This site asks a binder for two kinds of chemistry at once. Aromatic and oily side chains offer a surface that wants to be covered, while several acidic groups close by want a positive or polar partner. A binder must bury the first without leaving the second unanswered.

The target is an SCP2 domain-containing protein from Bacillales, and the binder is an antibody Fv made of two chains, VH and VL. Nothing here was tested in a laboratory: the structures and the effects on binding are all computational predictions.

Target: MIGMGRLLFELGERLQGKAHLQFITAGWERSIRIVVDDSPSQWQLTIAKGVASWDVWTEEQPADLIIRGAEKQMQMLFGGDELVYVLAKEKVHIAGPLRDQLKLDAILRLTCR

Starting design: VH: QVQLVESGAEVKKPGSSVKVSCKASGGTSSVNLYSWVRQAPGQGPEWMGGIYIRRGTTKYAPKFQGRVTITADDFAGTVYMELSSLRSEDTAMYYCAKLEFLGDHLDLLVWGKGTTVTVSS VL: QSVLTQPPSVSAAPGQKVTISCSGSSSLIGNRPVSWYQQLPGTAPKLLIYDNSKRLSGIPDRFSGSKSGTSATLGITGLQTGDEADYYCGTGQYGSVVTYVFGGGTKLTVL

This is the structural model for those sequences.
Amino acid sequence: MIGMGRLLFELGERLQGKAHLQFITAGWERSIRIVVDDSPSQWQLTIAKGVASWDVWTEEQPADLIIRGAEKQMQMLFGGDELVYVLAKEKVHIAGPLRDQLKLDAILRLTCR
Amino acid sequence: QVQLVESGAEVKKPGSSVKVSCKASGGTSSVNLYSWVRQAPGQGPEWMGGIYIRRGTTKYAPKFQGRVTITADDFAGTVYMELSSLRSEDTAMYYCAKLEFLGDHLDLLVWGKGTTVTVSS
Amino acid sequence: QSVLTQPPSVSAAPGQKVTISCSGSSSLIGNRPVSWYQQLPGTAPKLLIYDNSKRLSGIPDRFSGSKSGTSATLGITGLQTGDEADYYCGTGQYGSVVTYVFGGGTKLTVL
């Protein structure tokens, strides 16, 4: 099991390696707060112009979307396997505007191998 | 394990530039993130900037923005730092360091032994 | 150092205990993992503690780290003359490329 920081780093590697995702994310910049059950740390994932960056979450920047779930579900959600992603998506809670949720879903599926 | 070796010590005149290299050898890692850190005599280390070699992506500390350029030759396993418009206060030990994941976070785990750049007229 | 503040020096006798503090903003210390580095005379810095309190492999358990609020602390017990060094806290911001910042350092003298 890898830590959340490495997991999000590897997600960014897959996203940046796919040129079509740069067009899909054009004009779409969103921050995602990631809340892992049983973890004292929260994470921020920012997606803009085909680039994913991540850091620990701070209260100074409100998120556009919030994903909450168990660490196992986060491994499945961000791990890059589409079948596993679909299963994990049913087990996490995602809050935020529906249009943004649908866009994020498309992006995450397209970063899968 | 990765080992880092910087190029040899240099003496430079004010107003000139210096380019220091750092050769990485040994070890394997999925993360190829390097930093340059300098340390003036009697002072603490200063992070100057970093590079993600695979992408050529760089970030610089505000103090050095515009004077520092970090590049890499991925095939040669070498990272470079060029500092321009040198002044006497740039006299320091210059280190390269490699970041590694330790748990959930990246840290400056592996350091070179450093190289001296002396700026004097 | 403007962003991470450490006392300039501490001292104690062999066998004693010292603590070294590192203070900063909530966005640097409060919300981010803190690392501690030892720099022996004439050498490069060496990572001791990461993620606030975790020792790197091979570091004796008399070195410890903790964090409360916006203050991090390195503790050293059973001081030895070989512990005489400069000690630095550090923290980074992560993303597609990492940024980093160090404290100004603390000189430990073992008397």

Residues are numbered sequentially along each chain, not by an antibody scheme. In the starting model, VH sits largely on the target's helices. Its Phe101 packs against the target's Gly5, Arg6, Phe9 and Trp54, while its Tyr52, Arg54 and Arg55 all contact the target's Glu13. VL covers a strand and the loop beside it, with its Arg32 paired to the target's Asp55 and its Tyr94 against the target's Trp54.

Each trial altered the best design so far, called the parent sequence, and a variant took over that role only if the calculation favored it.

## Trial 1: VL R32E

This change swapped an arginine in the first VL loop (CDR-L1) for glutamate. It was strongly disfavored by the calculation, so the parent sequence stayed as it was. In the parent, Arg32 formed a salt bridge with the target's Asp55 and packed against its Val56. The model found no reliable placement for the variant, so the contacts of the glutamate can't be read. The likely problem is charge: glutamate and Asp55 are both negative, so attraction would turn into repulsion.

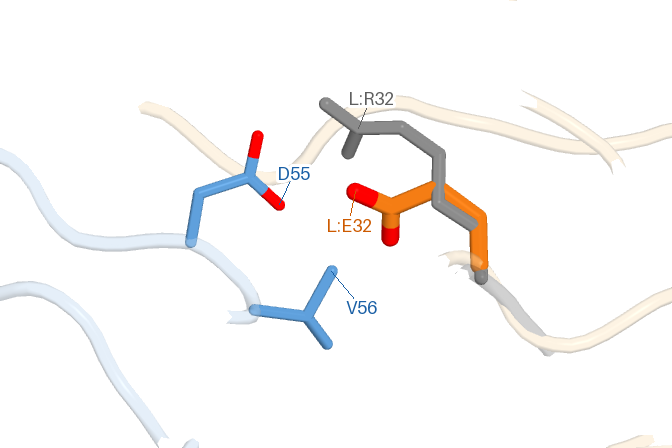
R32E in VL, laid onto the earlier design's pose, with the old side chain in gray, the new one in orange and the target's Asp55 and Val56 in blue. Throughout, dashed lines are the polar contacts of just the one model drawn; a bond that most other predictions lack is treated as absent in the text.

## Trial 2: VH Y52F + VL R32G

Here a tyrosine in the second VH loop (CDR-H2) became phenylalanine, and Arg32 of VL became glycine. Together they were expected to reduce affinity by a large margin, and the parent sequence was kept. Tyr52 had packed on the target's Phe9 and Glu13 and hydrogen-bonded to Glu13; Arg32 had its salt bridge with Asp55. The variant's pose was too uncertain to interpret. Both changes remove polar groups that had acidic partners, which probably hurt, but the pair can't show how much each one cost.

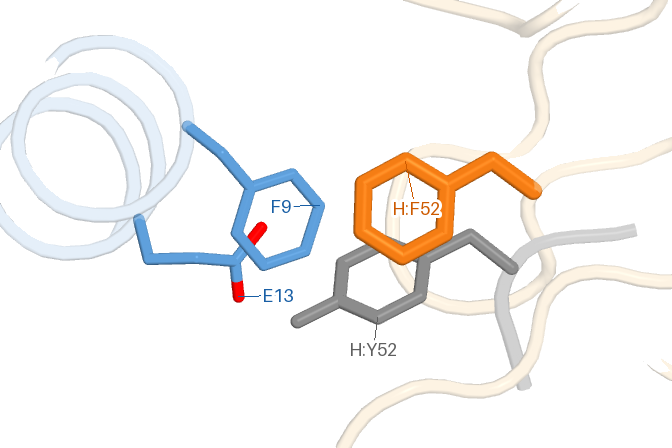
Y52F in VH, with the target's Phe9 and Glu13.

## Trial 3: VH R54W + F101R

Both changes were in VH, one in CDR-H2 and one in the third loop, CDR-H3. The calculation disfavored the combination strongly, leaving the parent sequence in place. Arg54 had made a salt bridge with the target's Glu13, and Phe101 had packed across the target's Gly5, Arg6, Phe9 and Trp54. Again, no dependable pose emerged. A plausible reading is a double mismatch, with an uncharged ring offered to an acid and a charged chain offered to a largely nonpolar patch that also holds an arginine. The trial doesn't separate the two effects.

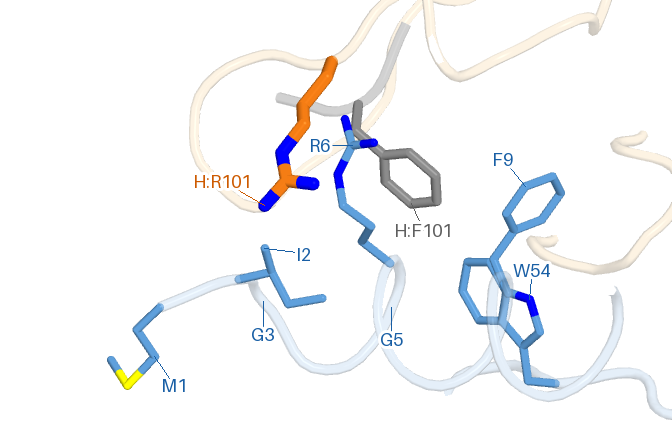
F101R in VH, laid onto the earlier design's pose, with the target's Met1, Ile2, Gly3, Gly5, Arg6, Phe9 and Trp54.

## Trial 4: VH F101A

This trial cut Phe101 of VH back to alanine and changed nothing else. The modelled interaction became much weaker, and the parent sequence was retained. Phe101 had been touching Gly5, Arg6, Phe9 and Trp54 of the target; with alanine, the complex could no longer be placed with confidence. Size is the simplest explanation, since a single methyl group can't cover what an aromatic ring does. Because the change stood alone, the predicted loss belongs to this position.

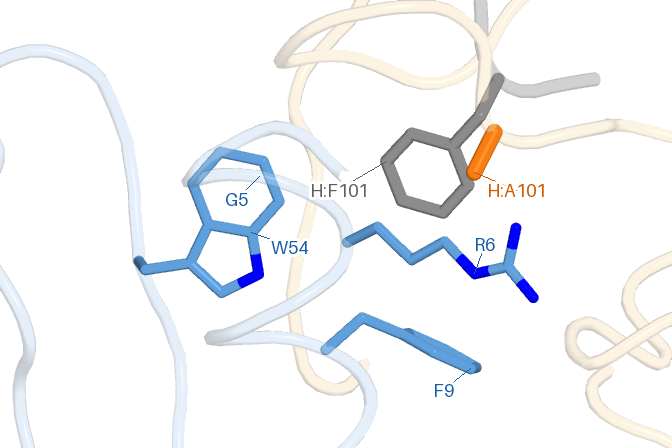
F101A in VH, with the target's Gly5, Arg6, Phe9 and Trp54.

## Trial 5: VH F101V + VL Y94L

Phe101 of VH became valine, while Tyr94, in the third VL loop (CDR-L3), became leucine. This pair was also strongly disfavored, and the parent sequence did not move. Both original side chains had packed on the target's Trp54, with Phe101 reaching Gly5, Arg6 and Phe9 as well. The model gave no trustworthy pose for the replacements. Both are oily but lack an aromatic ring, which suggests that greasiness alone was not enough. How the loss divides between the two positions remains open.

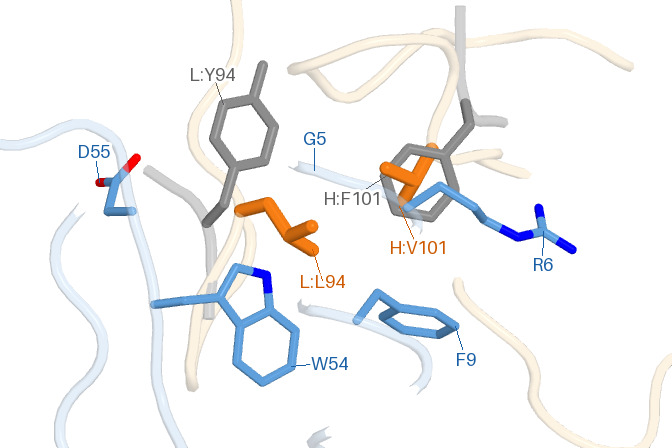
F101V in VH and Y94L in VL, with the target's Gly5, Arg6, Phe9, Trp54 and Asp55.

## Trial 6: VL Y94F + S96V

Two CDR-L3 residues changed here, tyrosine to phenylalanine and serine to valine. The calculation saw essentially no difference, so the parent sequence carried on. Phe94 still packed on the target's Trp54, and it also lay against Asp55, with its backbone hydrogen-bonded to that residue. Position 96 only grazed the strand around the target's Ala52 and Ser53 before and after. The preserved aromatic ring probably explains the tolerance at 94, although small opposing effects from the two changes could be hidden.

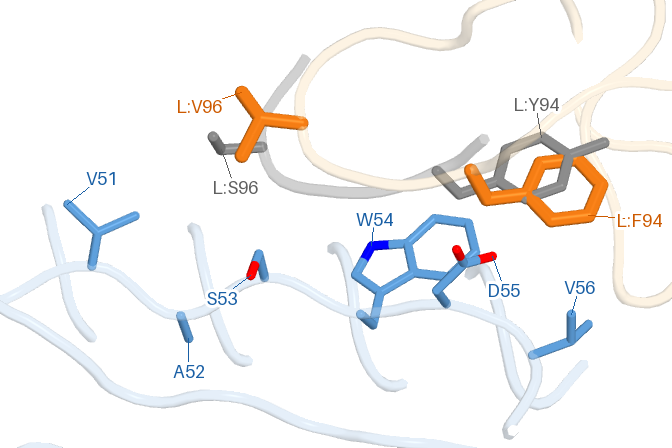
Y94F and S96V in VL, with the target's Val51, Ala52, Ser53, Trp54, Asp55 and Val56.

## Trial 7: VH R55F

An arginine in CDR-H2 gave way to phenylalanine. The calculation favored the change, and the variant became the new parent sequence. Arg55 had formed a salt bridge with the target's Glu13 and packed on its Gln16. Phe55 gave up the salt bridge but packed on Glu13, Gln16 and Gly17. In the starting model Arg54 also paired with Glu13, so one positive charge may have been dispensable while the ring's broader packing was not.

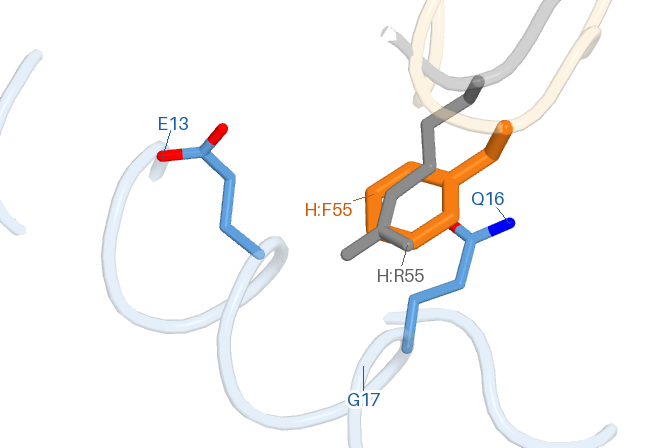
R55F in VH, with the target's Glu13, Gln16 and Gly17.

## Trial 8: VH Y52K

With Phe55 in place, Tyr52 of CDR-H2 became lysine. This was expected to enhance affinity, and the variant became the parent sequence. Tyr52 had packed on the target's Phe9 and Glu13 and hydrogen-bonded to Glu13. Lys52 lost the Phe9 contact but formed a salt bridge with Glu13 and a hydrogen bond with Gln16. A full positive charge probably answers the acid better than a neutral hydroxyl does.

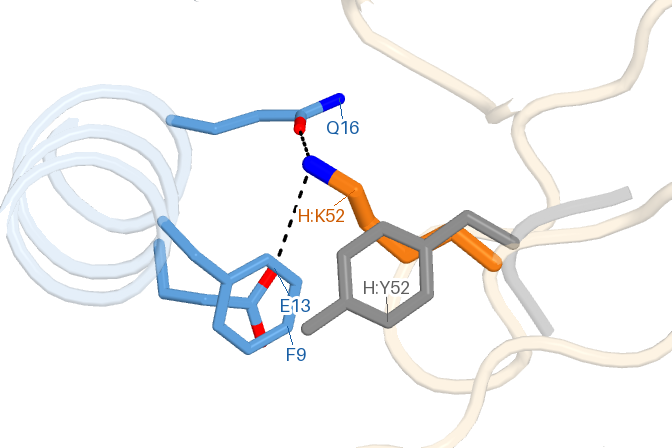
Y52K in VH, with the target's Phe9, Glu13 and Gln16.

## Trial 9: VH F55R + VL Y94H

This trial put arginine back at VH position 55 and placed histidine at VL position 94. The modelled interaction got weaker, and the parent sequence held. Arg55 packed on the target's Gln16 and hydrogen-bonded to its backbone, but did not recover the salt bridge with Glu13. His94 kept the tyrosine's contacts with Trp54 and Asp55 and added a side-chain hydrogen bond to Asp55. Elsewhere in VH, Leu33 lost its packing on Phe9, Lys52 its packing on Glu13, and Thr57 its hydrogen bond to Gln16. With the losses all in VH, F55R is the likelier culprit, though the pair doesn't prove it.

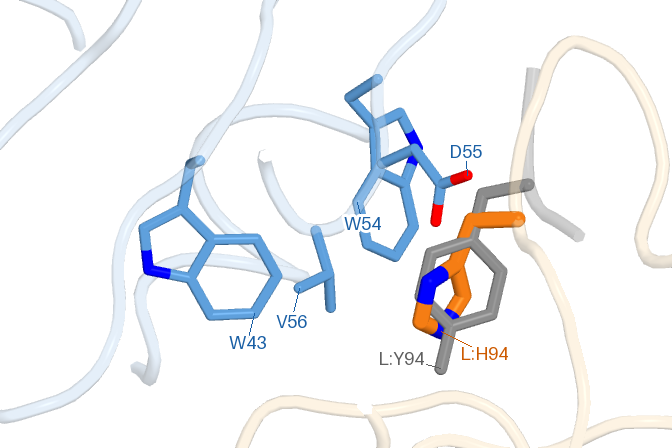
Y94H in VL, with the target's Trp43, Trp54, Asp55 and Val56.

## Trial 10: VL N31K

An asparagine in CDR-L1 became lysine. The predicted affinity was practically unchanged, and the parent sequence stayed. Asn31 had packed on the target's Thr58, and Lys31 did the same. The new charge found no acidic partner in this model, which may be why it brought no benefit.

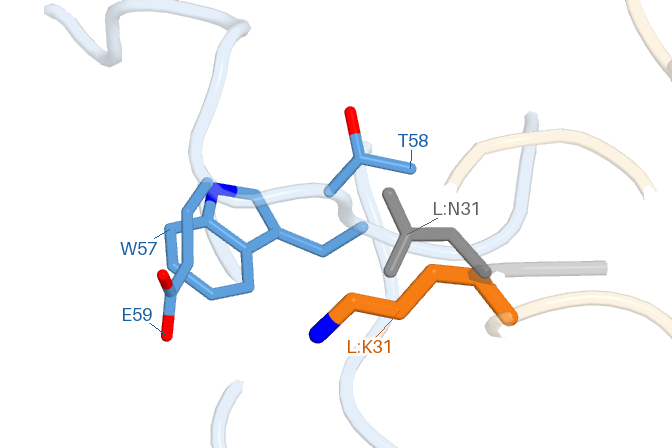
N31K in VL, with the target's Trp57, Thr58 and Glu59.

## Trial 11: VL Q93V

A glutamine in CDR-L3 was replaced by valine. The calculation was indifferent, and the parent sequence was kept. Both side chains made only marginal contact with the target's Asp55, so there was probably little interaction to lose.

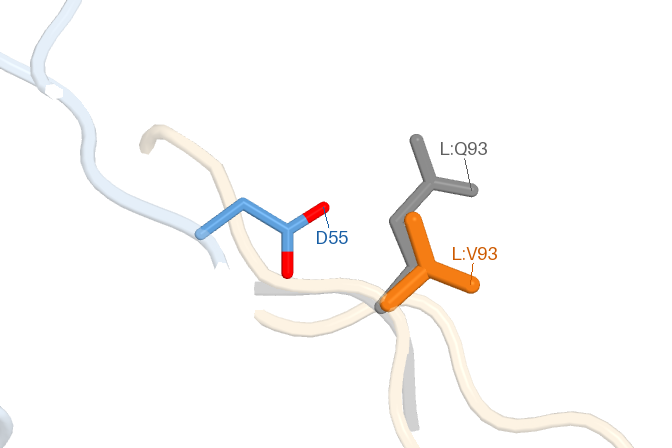
Q93V in VL, with the target's Asp55.

## Trial 12: VH K52R

Lys52 of CDR-H2 became arginine, keeping the positive charge. No meaningful shift in affinity was predicted, and the parent sequence remained. Arg52 held the salt bridge with the target's Glu13 and packed on Phe9, but lost the hydrogen bond to Gln16, as did Thr57 nearby. The shared charge is the likeliest reason the two residues came out alike.

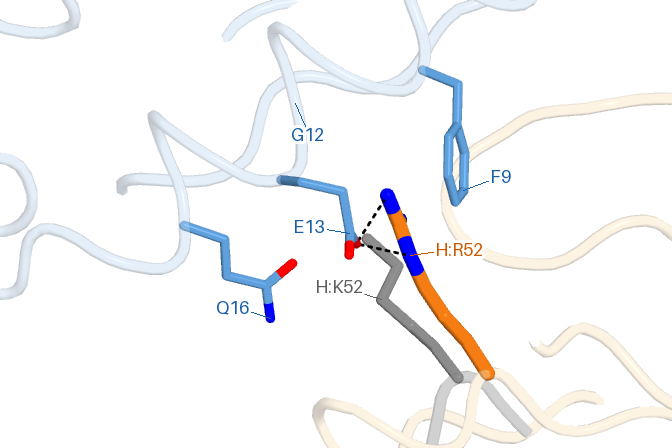
K52R in VH, with the target's Phe9, Gly12, Glu13 and Gln16.

## Trial 13: VL N31K + Y94H

Both VL changes had appeared before, but not together. The calculation favored the pair, which became the new parent sequence. Lys31 packed on the target's Thr58 and now formed a salt bridge with Glu59. His94 kept its packing on Trp54 and Asp55 and its backbone hydrogen bond to Asp55, and added a side-chain hydrogen bond to Asp55. In VH, Asp104 gained packing on Met4 and Gly5, while Ser30 lost a hydrogen bond to Arg6. Since N31K alone had been neutral, His94 seems to matter at least when Lys31 is present; its effect alone was never tested.

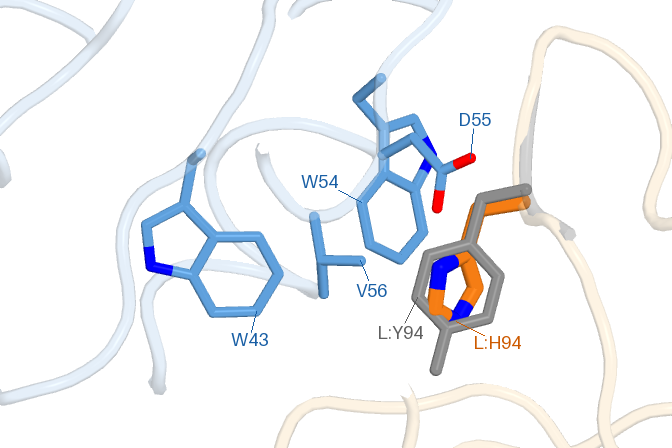
Y94H in VL, with the target's Trp43, Trp54, Asp55 and Val56.

## Trial 14: VH F55D + VL S96F

Phe55 of VH became aspartate and Ser96 of VL became phenylalanine. The pair was disfavored by the calculation, and the parent sequence stood. Phe55 had packed on the target's Gln16 and Gly17; Asp55 of VH kept only Gln16, by packing and a hydrogen bond. Phe96 packed more fully on the target's Val51, Ala52 and Ser53. Thr57 of VH lost its hydrogen bond to Gln16, and Asp104 its packing on Met4. A negative charge placed near the target's Glu13 is a plausible cost, but the two changes weren't separated.

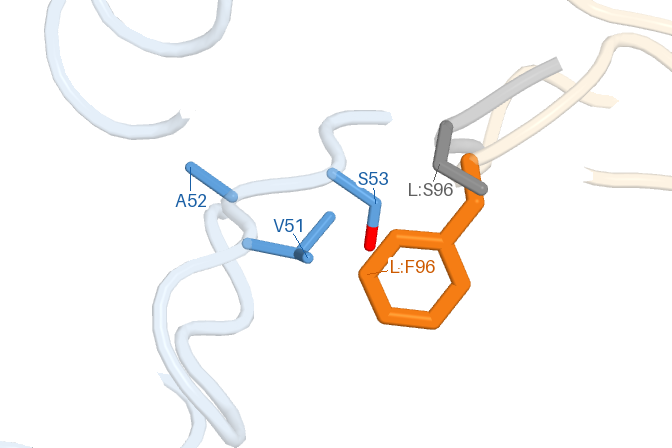
S96F in VL, with the target's Val51, Ala52 and Ser53.

## Trial 15: VL S96T

Ser96 of CDR-L3 became threonine, a slightly larger residue. The prediction hardly moved, and the parent sequence was retained. Serine had only brushed the target's Val51 and Ser53, whereas threonine packed on both. The contacts don't explain why this extra packing brought no predicted gain.

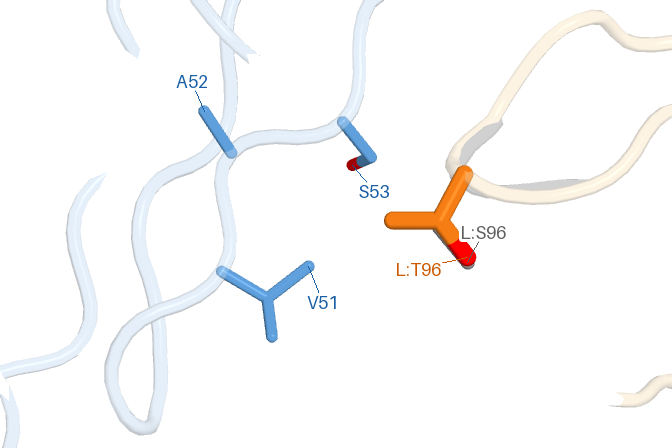
S96T in VL, with the target's Val51, Ala52 and Ser53.

## Trial 16: VL K31R + H94R

Arginine replaced both Lys31 and His94 of VL. The pair was expected to reduce affinity, so the parent sequence was unchanged. Arg31 kept the packing on the target's Thr58 and the salt bridge with Glu59, and added a hydrogen bond to the backbone of Trp57. Arg94 still packed on Trp54 but lost every contact with Asp55. Gln93 gained packing on Asp55, while Ser27 lost a hydrogen bond to Glu60 and Arg32 its packing on Val56. Position 94 looks the more likely source of the loss, since position 31 kept its partners.

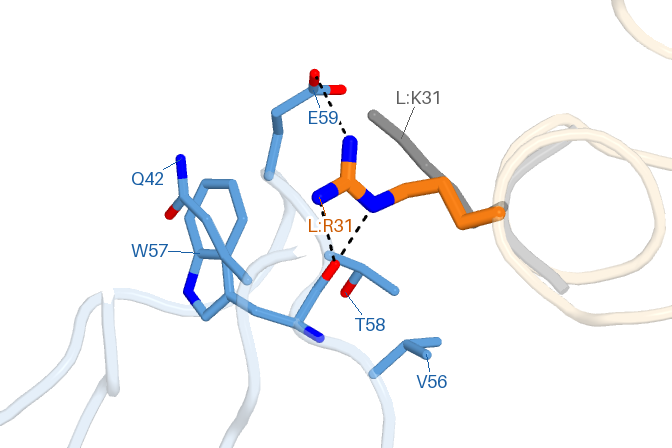
K31R in VL, with the target's Gln42, Val56, Trp57, Thr58 and Glu59.

## Trial 17: VH L33P

A leucine in the first VH loop (CDR-H1) became proline. The modelled interaction weakened, and the parent sequence was kept. Both residues packed on the target's Phe9, and Leu106 of VH gained contact there too. Meanwhile, Asp104 of VH lost its packing on Met4, and His94 of VL lost its side-chain hydrogen bond to Asp55. The direct contact at position 33 doesn't explain the drop; the losses elsewhere may be part of it.

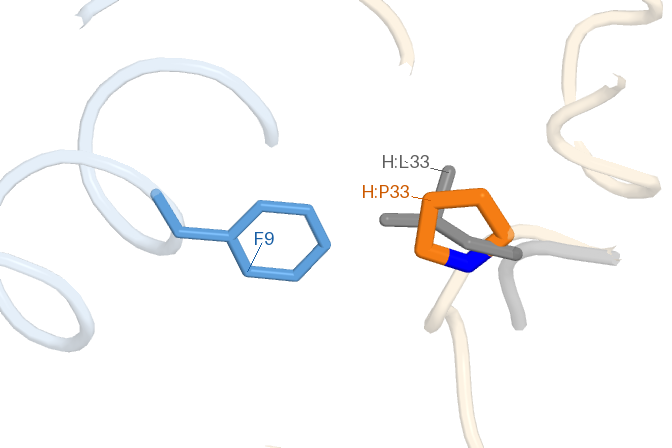
L33P in VH, with the target's Phe9.

## The final design

The best design overall was the parent sequence from trial 13, carrying Y52K + R55F in VH and N31K + Y94H in VL. The calculation strongly favored it over the starting design.

Final design: VH: QVQLVESGAEVKKPGSSVKVSCKASGGTSSVNLYSWVRQAPGQGPEWMGGIKIRFGTTKYAPKFQGRVTITADDFAGTVYMELSSLRSEDTAMYYCAKLEFLGDHLDLLVWGKGTTVTVSS VL: QSVLTQPPSVSAAPGQKVTISCSGSSSLIGKRPVSWYQQLPGTAPKLLIYDNSKRLSGIPDRFSGSKSGTSATLGITGLQTGDEADYYCGTGQHGSVVTYVFGGGTKLTVL

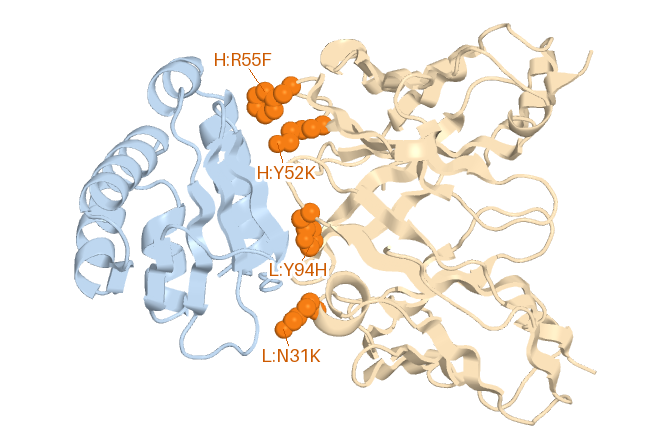
The whole final complex, with the target in pale blue, the binder in pale orange and the side chains that differ from the starting design as orange spheres.

## What this target wants from a binder

The predictions favor a large aromatic side chain at VH position 101, where phenylalanine covers the target's Gly5, Arg6, Phe9 and Trp54. Alanine alone brought a large predicted loss, and valine and arginine each appeared in strongly disfavored pairs.

Near the target's Glu13 and Gln16, they favor a positive charge at VH position 52, where lysine and arginine scored alike, beside a phenylalanine at position 55. Returning arginine to 55, or placing aspartate there, came out worse, though each time with a second change. Leucine is preferred to proline at position 33. Arg54 was altered only together with Phe101, so its own importance is unresolved.

On the VL side, Arg32 suits the target's Asp55, and reversing its charge was strongly disfavored. Position 94 appears to want a ring that packs on the target's Trp54 while staying in touch with Asp55. Tyrosine and phenylalanine came out similar, the latter tested alongside S96V, and histidine looked best in combination with Lys31. Leucine and arginine appeared there only in losing pairs. Lys31 can reach the target's Glu59 but gave no predicted gain by itself.

VL positions 93 and 96 look forgiving of small changes, and extra contact at 96 brought no clear benefit. The main things to avoid are a negative charge facing the target's Asp55, probably one near Glu13 as well, and a small side chain where Phe101 sits.